# Fitting a nanobody to a bacterial immunity protein

A surface that mixes carboxylates, nonpolar side chains and peptide backbone poses a chemical problem: any polar group that a binder buries loses its water and needs a new partner, while the nonpolar parts need a close fit. Such a site occurs on our target, immunity protein 50 of a polymorphic toxin system from Gammaproteobacteria. All structures and binding changes described here are computed predictions, not experimental observations.

The target sequence is: MKFDNRYIIEIGSLIIQSDDLTTEDWDSVSIIFDVGEGHVANSGFIYLGNDVEPCIAEIDDEPVAIDNKVIEFREHIESVSGHKFKQLLVQIERGSGKIKIDFEFDNHERWKITPSNINEIKGYLKPNFD

The starting nanobody is: QVQLVESGGGSVQAGGSLRLSCAASGSTSSINQVGWFRQAPGKEREGVAALKRRGGKTYYANSVKGRFTVSLDNAKNTVYLQMNSLKPEDTALYYCAASSFPLNDFLDVSAYQYWGQGTQVTVSA

Numbering runs sequentially along each chain, not by an antibody scheme. The binder's loops are called CDR1, CDR2 and CDR3, and each candidate is built from and compared with the current lead, initially the starting nanobody.

## 1. Position 57

The first substitution is lysine 57 to arginine, in CDR2. The lysine forms salt bridges with target Glu58 and Asp60 and hydrogen-bonds to the latter's backbone. With arginine, the binder may well hold the target much as before, the model suggests, and the lead is unchanged. Arginine keeps these contacts and also reaches target Asp19, but an extra salt bridge near solvent is often worth little.

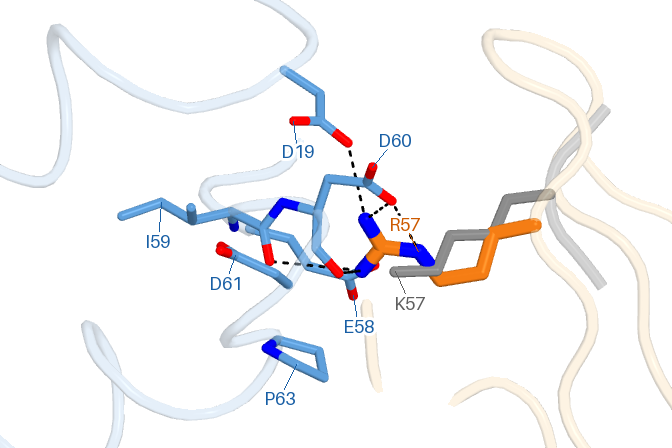
Lysine 57 (gray) to arginine (orange), with target residues including Asp19, Glu58 and Asp60 in blue. Only one of the repeated predictions is pictured each time, with dashes for its possible hydrogen bonds; the description keeps to bonds found in a majority of the models.

## 2. Positions 52 and 59

This candidate changes lysine 52 and tyrosine 59, both in CDR2, to phenylalanine. The lysine pairs with target Asp20 and lies against target Ile56; the tyrosine hydrogen-bonds to target Glu58. When both substitutions are applied, predicted binding weakens sharply. No reliable complex emerges. Phenylalanine offers neither charge nor hydroxyl, so two target carboxylates probably lose their partners.

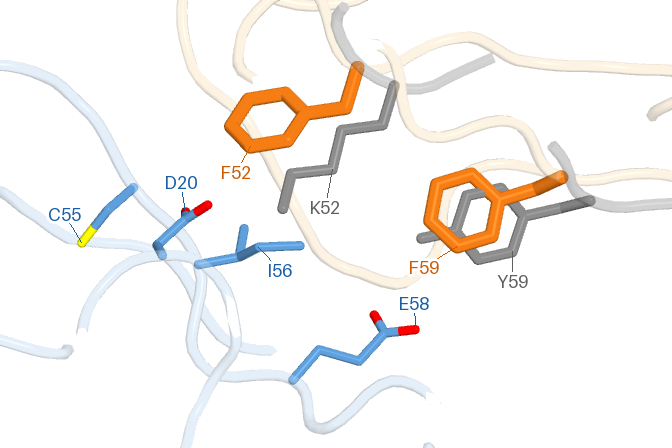
Lysine 52 and tyrosine 59 to phenylalanine, with target Asp20, Ile56 and Glu58.

## 3. Positions 101 and 104

Consider phenylalanine 101 to histidine with asparagine 104 to alanine, in CDR3. The phenylalanine rests on target Pro115, while the asparagine hydrogen-bonds to target Asp67 and the backbone of target Asn42. The pair is predicted to hurt binding, and the binder's placement becomes uncertain. Alanine has no polar side chain and histidine is less hydrophobic than phenylalanine; either could be responsible.

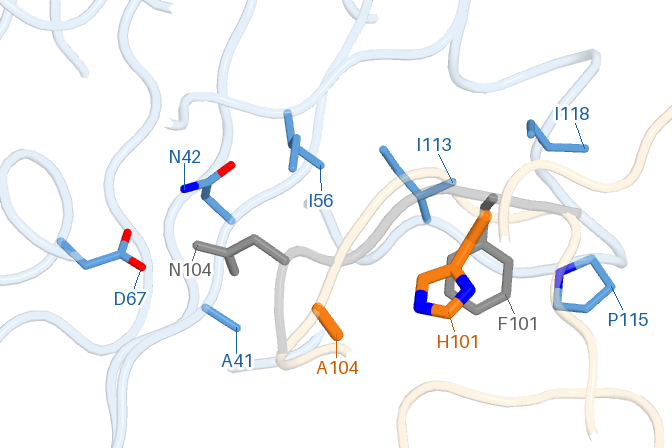
Asparagine 104 to alanine and phenylalanine 101 to histidine, laid onto the earlier pose, with target Asn42, Asp67 and Pro115.

## 4. Positions 59 and 101

Next come tyrosine 59 to leucine and phenylalanine 101 to glutamate, residues that contact target Glu58 and Pro115 respectively. Following these substitutions, the modelled complex is far less stable and has no dependable geometry. The likely fault is a double mismatch: hydrocarbon facing a carboxylate, and a carboxylate facing hydrocarbon.

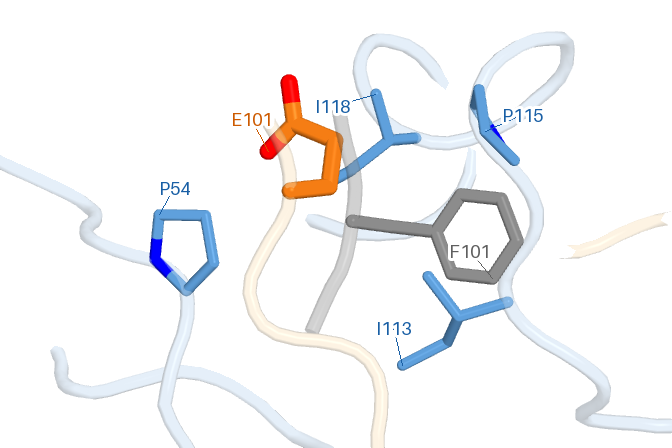
Phenylalanine 101 to glutamate, with target Pro54, Ile113, Pro115 and Ile118.

## 5. Position 105

Here the substitution is aspartate 105 to phenylalanine, at a CDR3 residue that only grazes target Ala41. The predicted change in binding is a decrease, with no trustworthy pose. So slight a contact does not explain the loss; perhaps the aspartate supports the loop's shape.

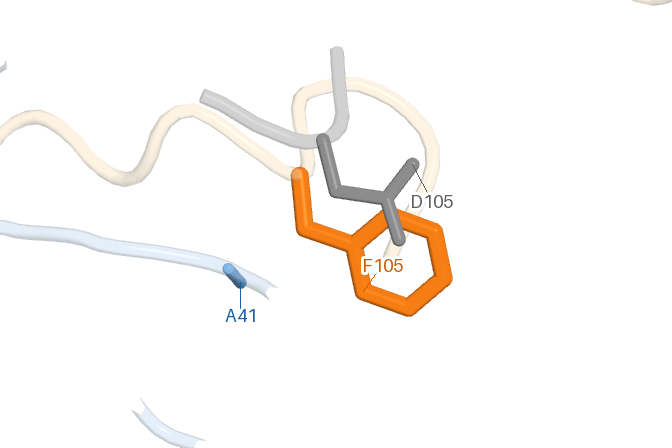
Aspartate 105 to phenylalanine, with target Ala41.

## 6. Positions 54 and 113

This candidate combines arginine 54 to tyrosine, in CDR2, with glutamine 113 to leucine, in CDR3. The arginine bridges target Asp20 and Glu24; the glutamine leans on target Pro115. With this pair, the binder is expected to bind far less avidly. The model cannot place it convincingly. Removing a cation from between two acids is a plausible cause, although the leucine may contribute.

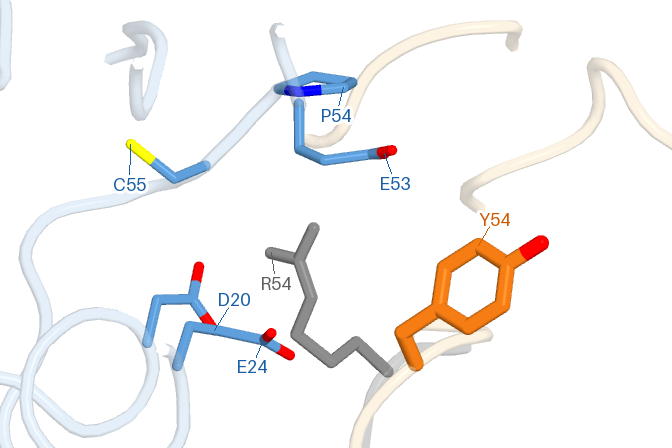
Arginine 54 to tyrosine, with target Asp20, Glu24 and Pro54.

## 7. Positions 100 and 103

Two CDR3 substitutions follow, serine 100 to alanine and leucine 103 to proline. The serine brushes target Ile118, and the leucine sits against target Ala41. When they are applied, computed binding weakens greatly and the pose is unresolved. Proline restricts the backbone and lacks an amide hydrogen, so it may distort the loop beside the target's strand, but its effect is not isolated.

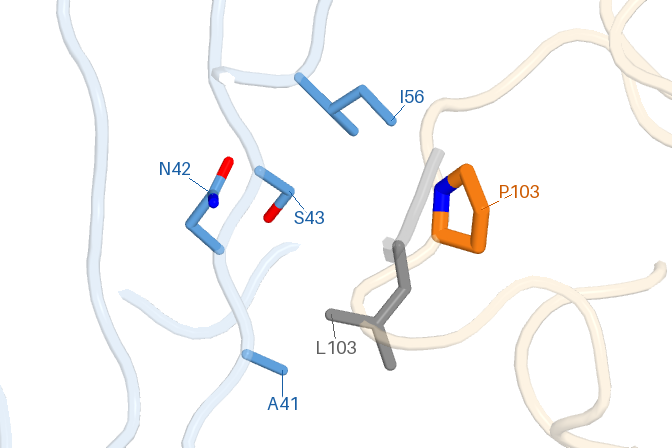
Leucine 103 to proline, with target Ala41, Asn42 and Ser43.

## 8. Position 111

Take alanine 111 to isoleucine, at a CDR3 position with no persistent target contact. This substitution is predicted to help binding greatly, and the candidate becomes the current lead.

The isoleucine itself only skims target Pro115. Elsewhere, binder Phe101 gains packing against target Pro54 and Thr114, and the backbone of binder Pro102 hydrogen-bonds to target Ser43. The benefit therefore seems indirect: the larger, branched side chain may brace CDR3 in a shape that fits.

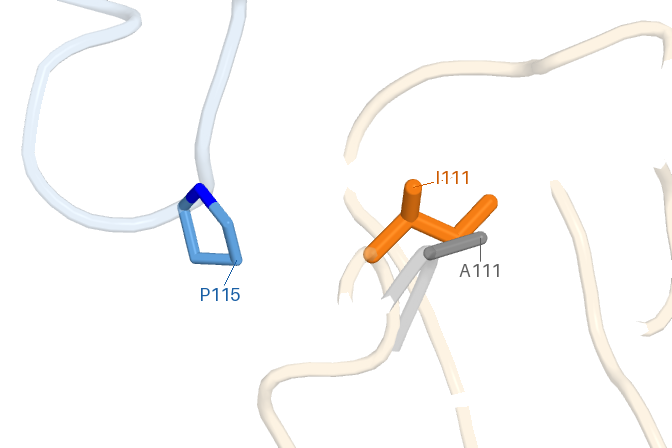
Alanine 111 to isoleucine, with the old binder laid onto the new pose beside target Pro115.

## 9. Positions 57 and 101

Lysine 57 to arginine now accompanies phenylalanine 101 to histidine. The lysine pairs with target Glu58 and Asp60; the phenylalanine covers target Pro54, Ile113, Thr114, Pro115 and Ile118. Following these substitutions, the predicted complex is much less stable.

Arginine retains both salt bridges. Histidine hydrogen-bonds to the backbone of target Ile113, but its packing shrinks to the two isoleucines. Since arginine alone was neutral earlier, suspicion falls on the polar ring in a largely nonpolar patch.

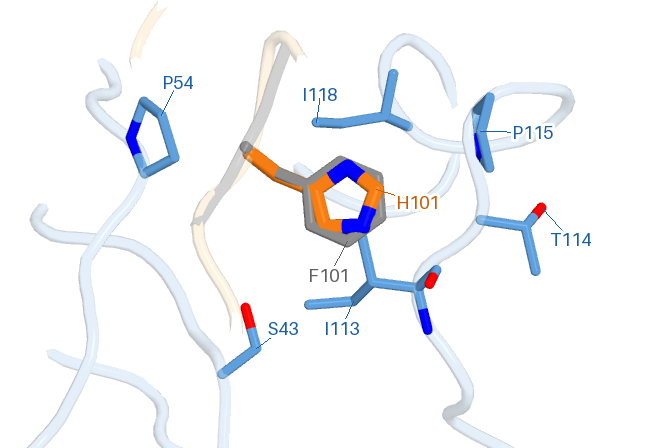
Phenylalanine 101 to histidine, with target Pro54, Ile113, Pro115 and Ile118.

## 10. Positions 54 and 103

The substitutions are arginine 54 to lysine and leucine 103 to threonine. The arginine engages target Asp20, Glu24 and the Pro54 backbone, while the leucine lies against target Ala41 and Asn42. The computed change in binding is an increase, and both join the current lead.

Lysine keeps only the Glu24 contact, and threonine hydrogen-bonds to the target's Asn42 backbone. Binder Asp108 and Ser110 now engage target Lys112, although binder Lys57 loses its salt bridges. Better polar pairing along CDR3 may outweigh the CDR2 losses, but neither substitution can claim the gain alone.

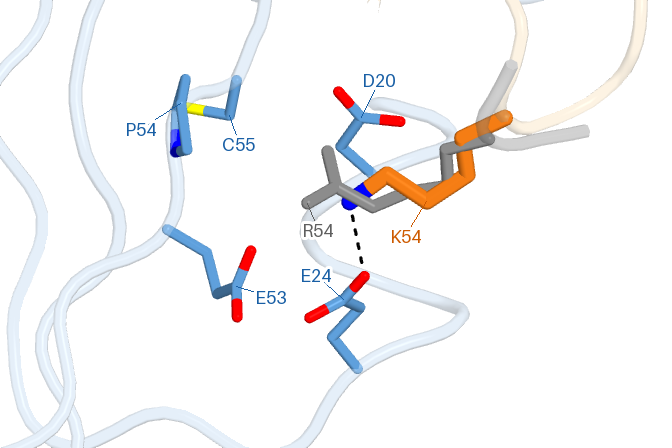
Arginine 54 to lysine, with target Asp20, Glu24 and Pro54.

## 11. Positions 57 and 104

This candidate changes lysine 57 to tyrosine and asparagine 104 to serine. The lysine now only brushes target Glu58, Asp60 and Pro63. The asparagine contacts target Ala41 and Ile56 and hydrogen-bonds to target Asn42 and Asp67. With these substitutions, predicted binding falls steeply.

Tyrosine finds hydrogen bonds to target Asp19 and the Asp60 backbone. Serine still binds the target's Asn42 backbone but loses Asp67 and the packing, and binder Asp105 releases target His39. Serine is probably too short, though removing the charge at 57 may also matter.

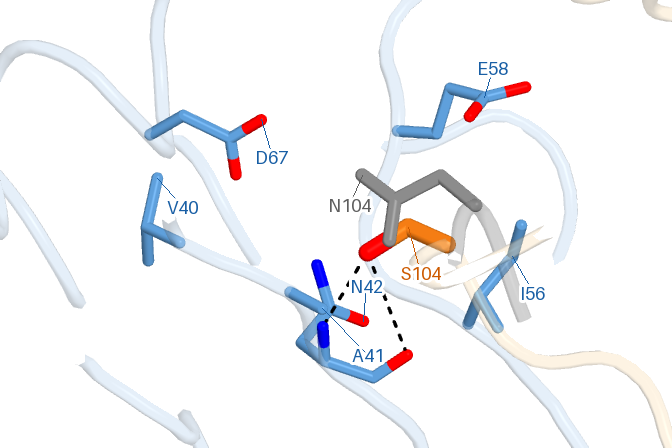
Asparagine 104 to serine, with target Ala41, Asn42, Ile56 and Asp67.

## 12. Positions 57 and 102

Here lysine 57 to arginine is paired with proline 102 to glycine. The lysine is loosely engaged; the proline rests on target Pro54, Cys55 and Ile56, its backbone bonded to target Ser43. When both are applied, the model indicates that binding should strengthen, giving a new lead.

Arginine restores the salt bridges to target Glu58 and Asp60. Glycine makes only light contacts, while binder Asn32 settles against target Pro54. The recovered charge pairs, a more adaptable loop, or both could account for the gain.

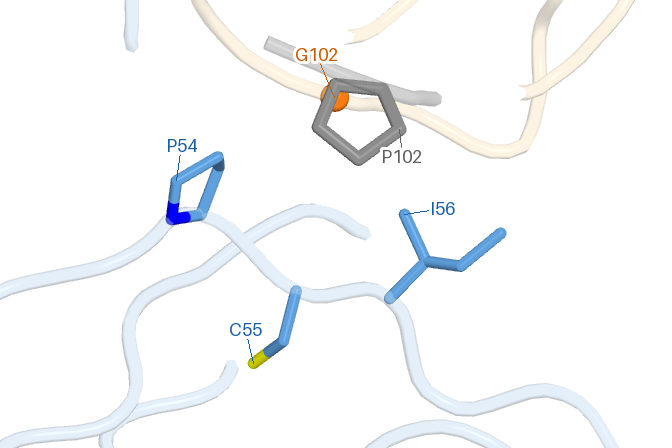
Proline 102 to glycine, with target Pro54, Cys55 and Ile56.

## 13. Positions 32 and 101

Consider asparagine 32 to phenylalanine, in CDR1, with phenylalanine 101 to valine. The asparagine touches target Pro54, and Phe101 covers target Ile113, Thr114, Pro115 and Ile118. The pair is predicted to help binding and is carried into the lead.

The new ring spans target Pro54, Cys55 and Ile56, while valine keeps all of its patch except Ile118. Binder Gly102 gains a backbone hydrogen bond with target Gly44, and binder Asn104 reaches target Glu58. Redistributing hydrophobic bulk may let CDR3 lie closer to the target's strand.

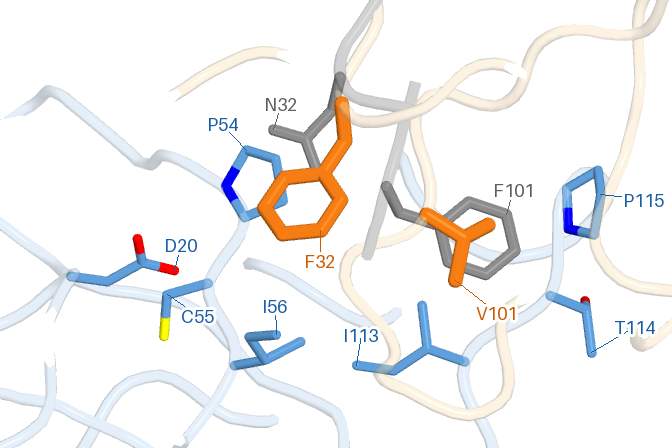
Phenylalanine 101 to valine and asparagine 32 to phenylalanine, with target Pro54, Ile56, Ile113 and Pro115.

## 14. Positions 32 and 101 again

Next are phenylalanine 32 to arginine and valine 101 to tryptophan, at the residues covering target Pro54 to Ile56 and Ile113 to Pro115 respectively. Following these substitutions, the modelled complex is far less stable.

Arginine pairs with target Glu53 but leaves Cys55 and Ile56. Tryptophan touches more of the target than valine, yet binder Gly102 and Thr103 lose their hydrogen bonds to the target's backbone. The large ring may displace the loop, compounding the loss of nonpolar cover at 32.

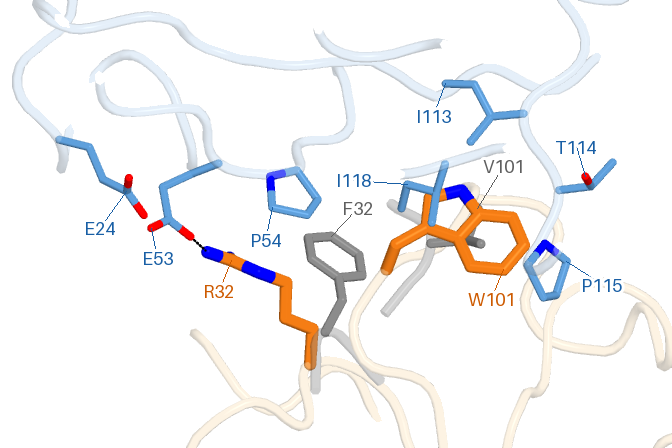
Valine 101 to tryptophan and phenylalanine 32 to arginine, with target Glu53, Pro54, Ile113 and Pro115.

## 15. Positions 52 and 111

The substitutions are lysine 52 to arginine and isoleucine 111 to methionine. The lysine contacts target Asp20 and Ile56; the isoleucine skims target Pro115. The predicted change in binding is negligible, so the lead stands. Arginine keeps the Asp20 salt bridge without the Ile56 packing, and methionine remains peripheral. Preserving charge at one position and nonpolar bulk at the other apparently suffices.

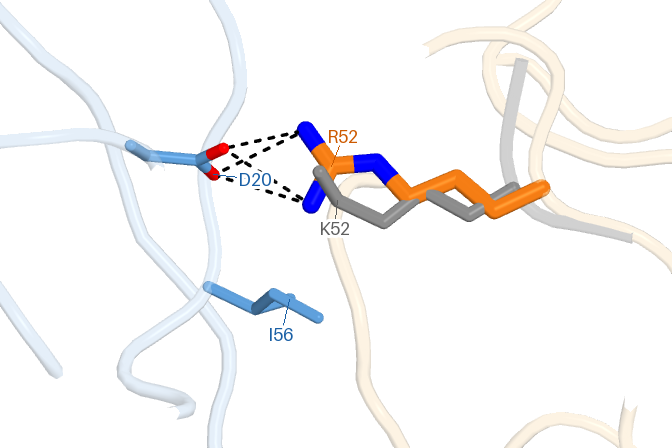
Lysine 52 to arginine, with target Asp20 and Ile56.

## 16. Positions 59 and 113

This candidate changes tyrosine 59 to lysine and glutamine 113 to tryptophan. The tyrosine hydrogen-bonds to target Glu58, and the glutamine rests on target Pro115. With this pair, the binder is expected to bind less avidly.

Lysine forms a salt bridge with target Glu58, and tryptophan spreads over target Ile113, Thr114, Pro115 and Ile118. However, binder Val101 loses target Thr114 and Pro115, and binder Phe32 loses target Ile56. Tryptophan may compete for surface already well covered, though the lysine cannot be excluded as a cause.

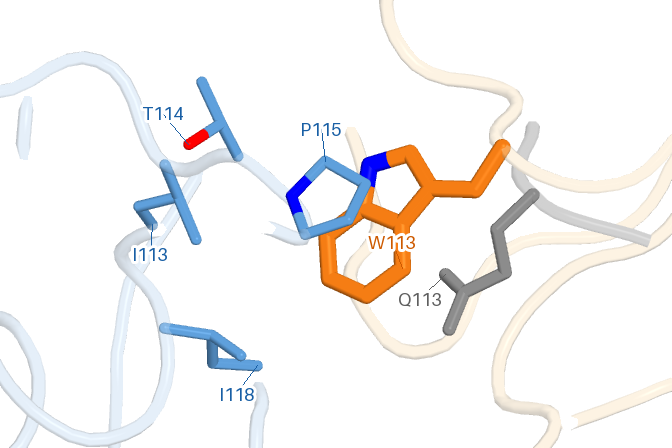
Glutamine 113 to tryptophan, with target Ile113, Thr114, Pro115 and Ile118.

## What the target asks of a binder

Candidate 13 is the best overall, with a confidently modelled interface and predicted binding far above the start. It carries Phe32, Lys54, Arg57, Val101, Gly102, Thr103 and Ile111.

Its sequence is: QVQLVESGGGSVQAGGSLRLSCAASGSTSSIFQVGWFRQAPGKEREGVAALKRKGGRTYYANSVKGRFTVSLDNAKNTVYLQMNSLKPEDTALYYCAASSVGTNDFLDVSIYQYWGQGTQVTVSA

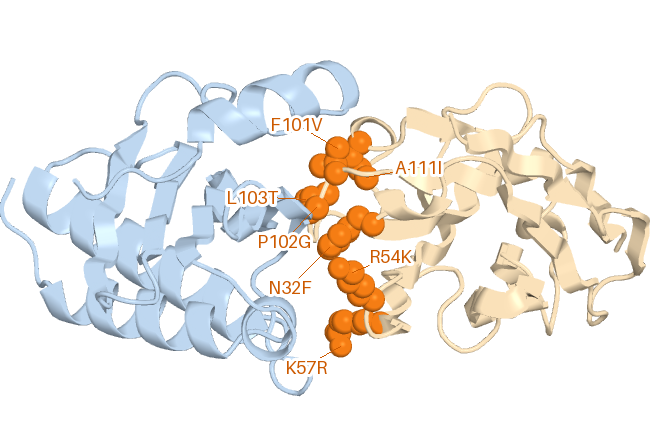
The final complex, with the target pale blue, the binder pale orange and the side chains that differ from the start as orange spheres.

The predictions favor cations in CDR2: lysine or arginine at 52 for target Asp20, lysine at 54 for target Glu24, and arginine at 57 for target Glu58 and Asp60, supported by the hydroxyl of binder Tyr59.

They favor fitted hydrophobic side chains on the nonpolar patches, with binder Phe32 over target Pro54 to Ile56 and binder Val101 on target Ile113 to Pro115. A nonpolar residue larger than alanine at binder position 111 appears to help indirectly.

In CDR3, they favor Gly102 and Thr103 for pairing with the target's backbone at Gly44 and Asn42. Binder Asn104 ties together target Asn42, Glu58 and Asp67, and binder Asp105 meets target His39.

The predictions disfavor phenylalanine at binder position 105. They also caution, from paired substitutions only, against stripping charge or hydroxyl from CDR2, placing a polar residue at 101 or proline at 103, shortening 104, and putting tryptophan at 101 or 113. On this target, added contacts seem to count for little when they disturb the fit of their neighbors.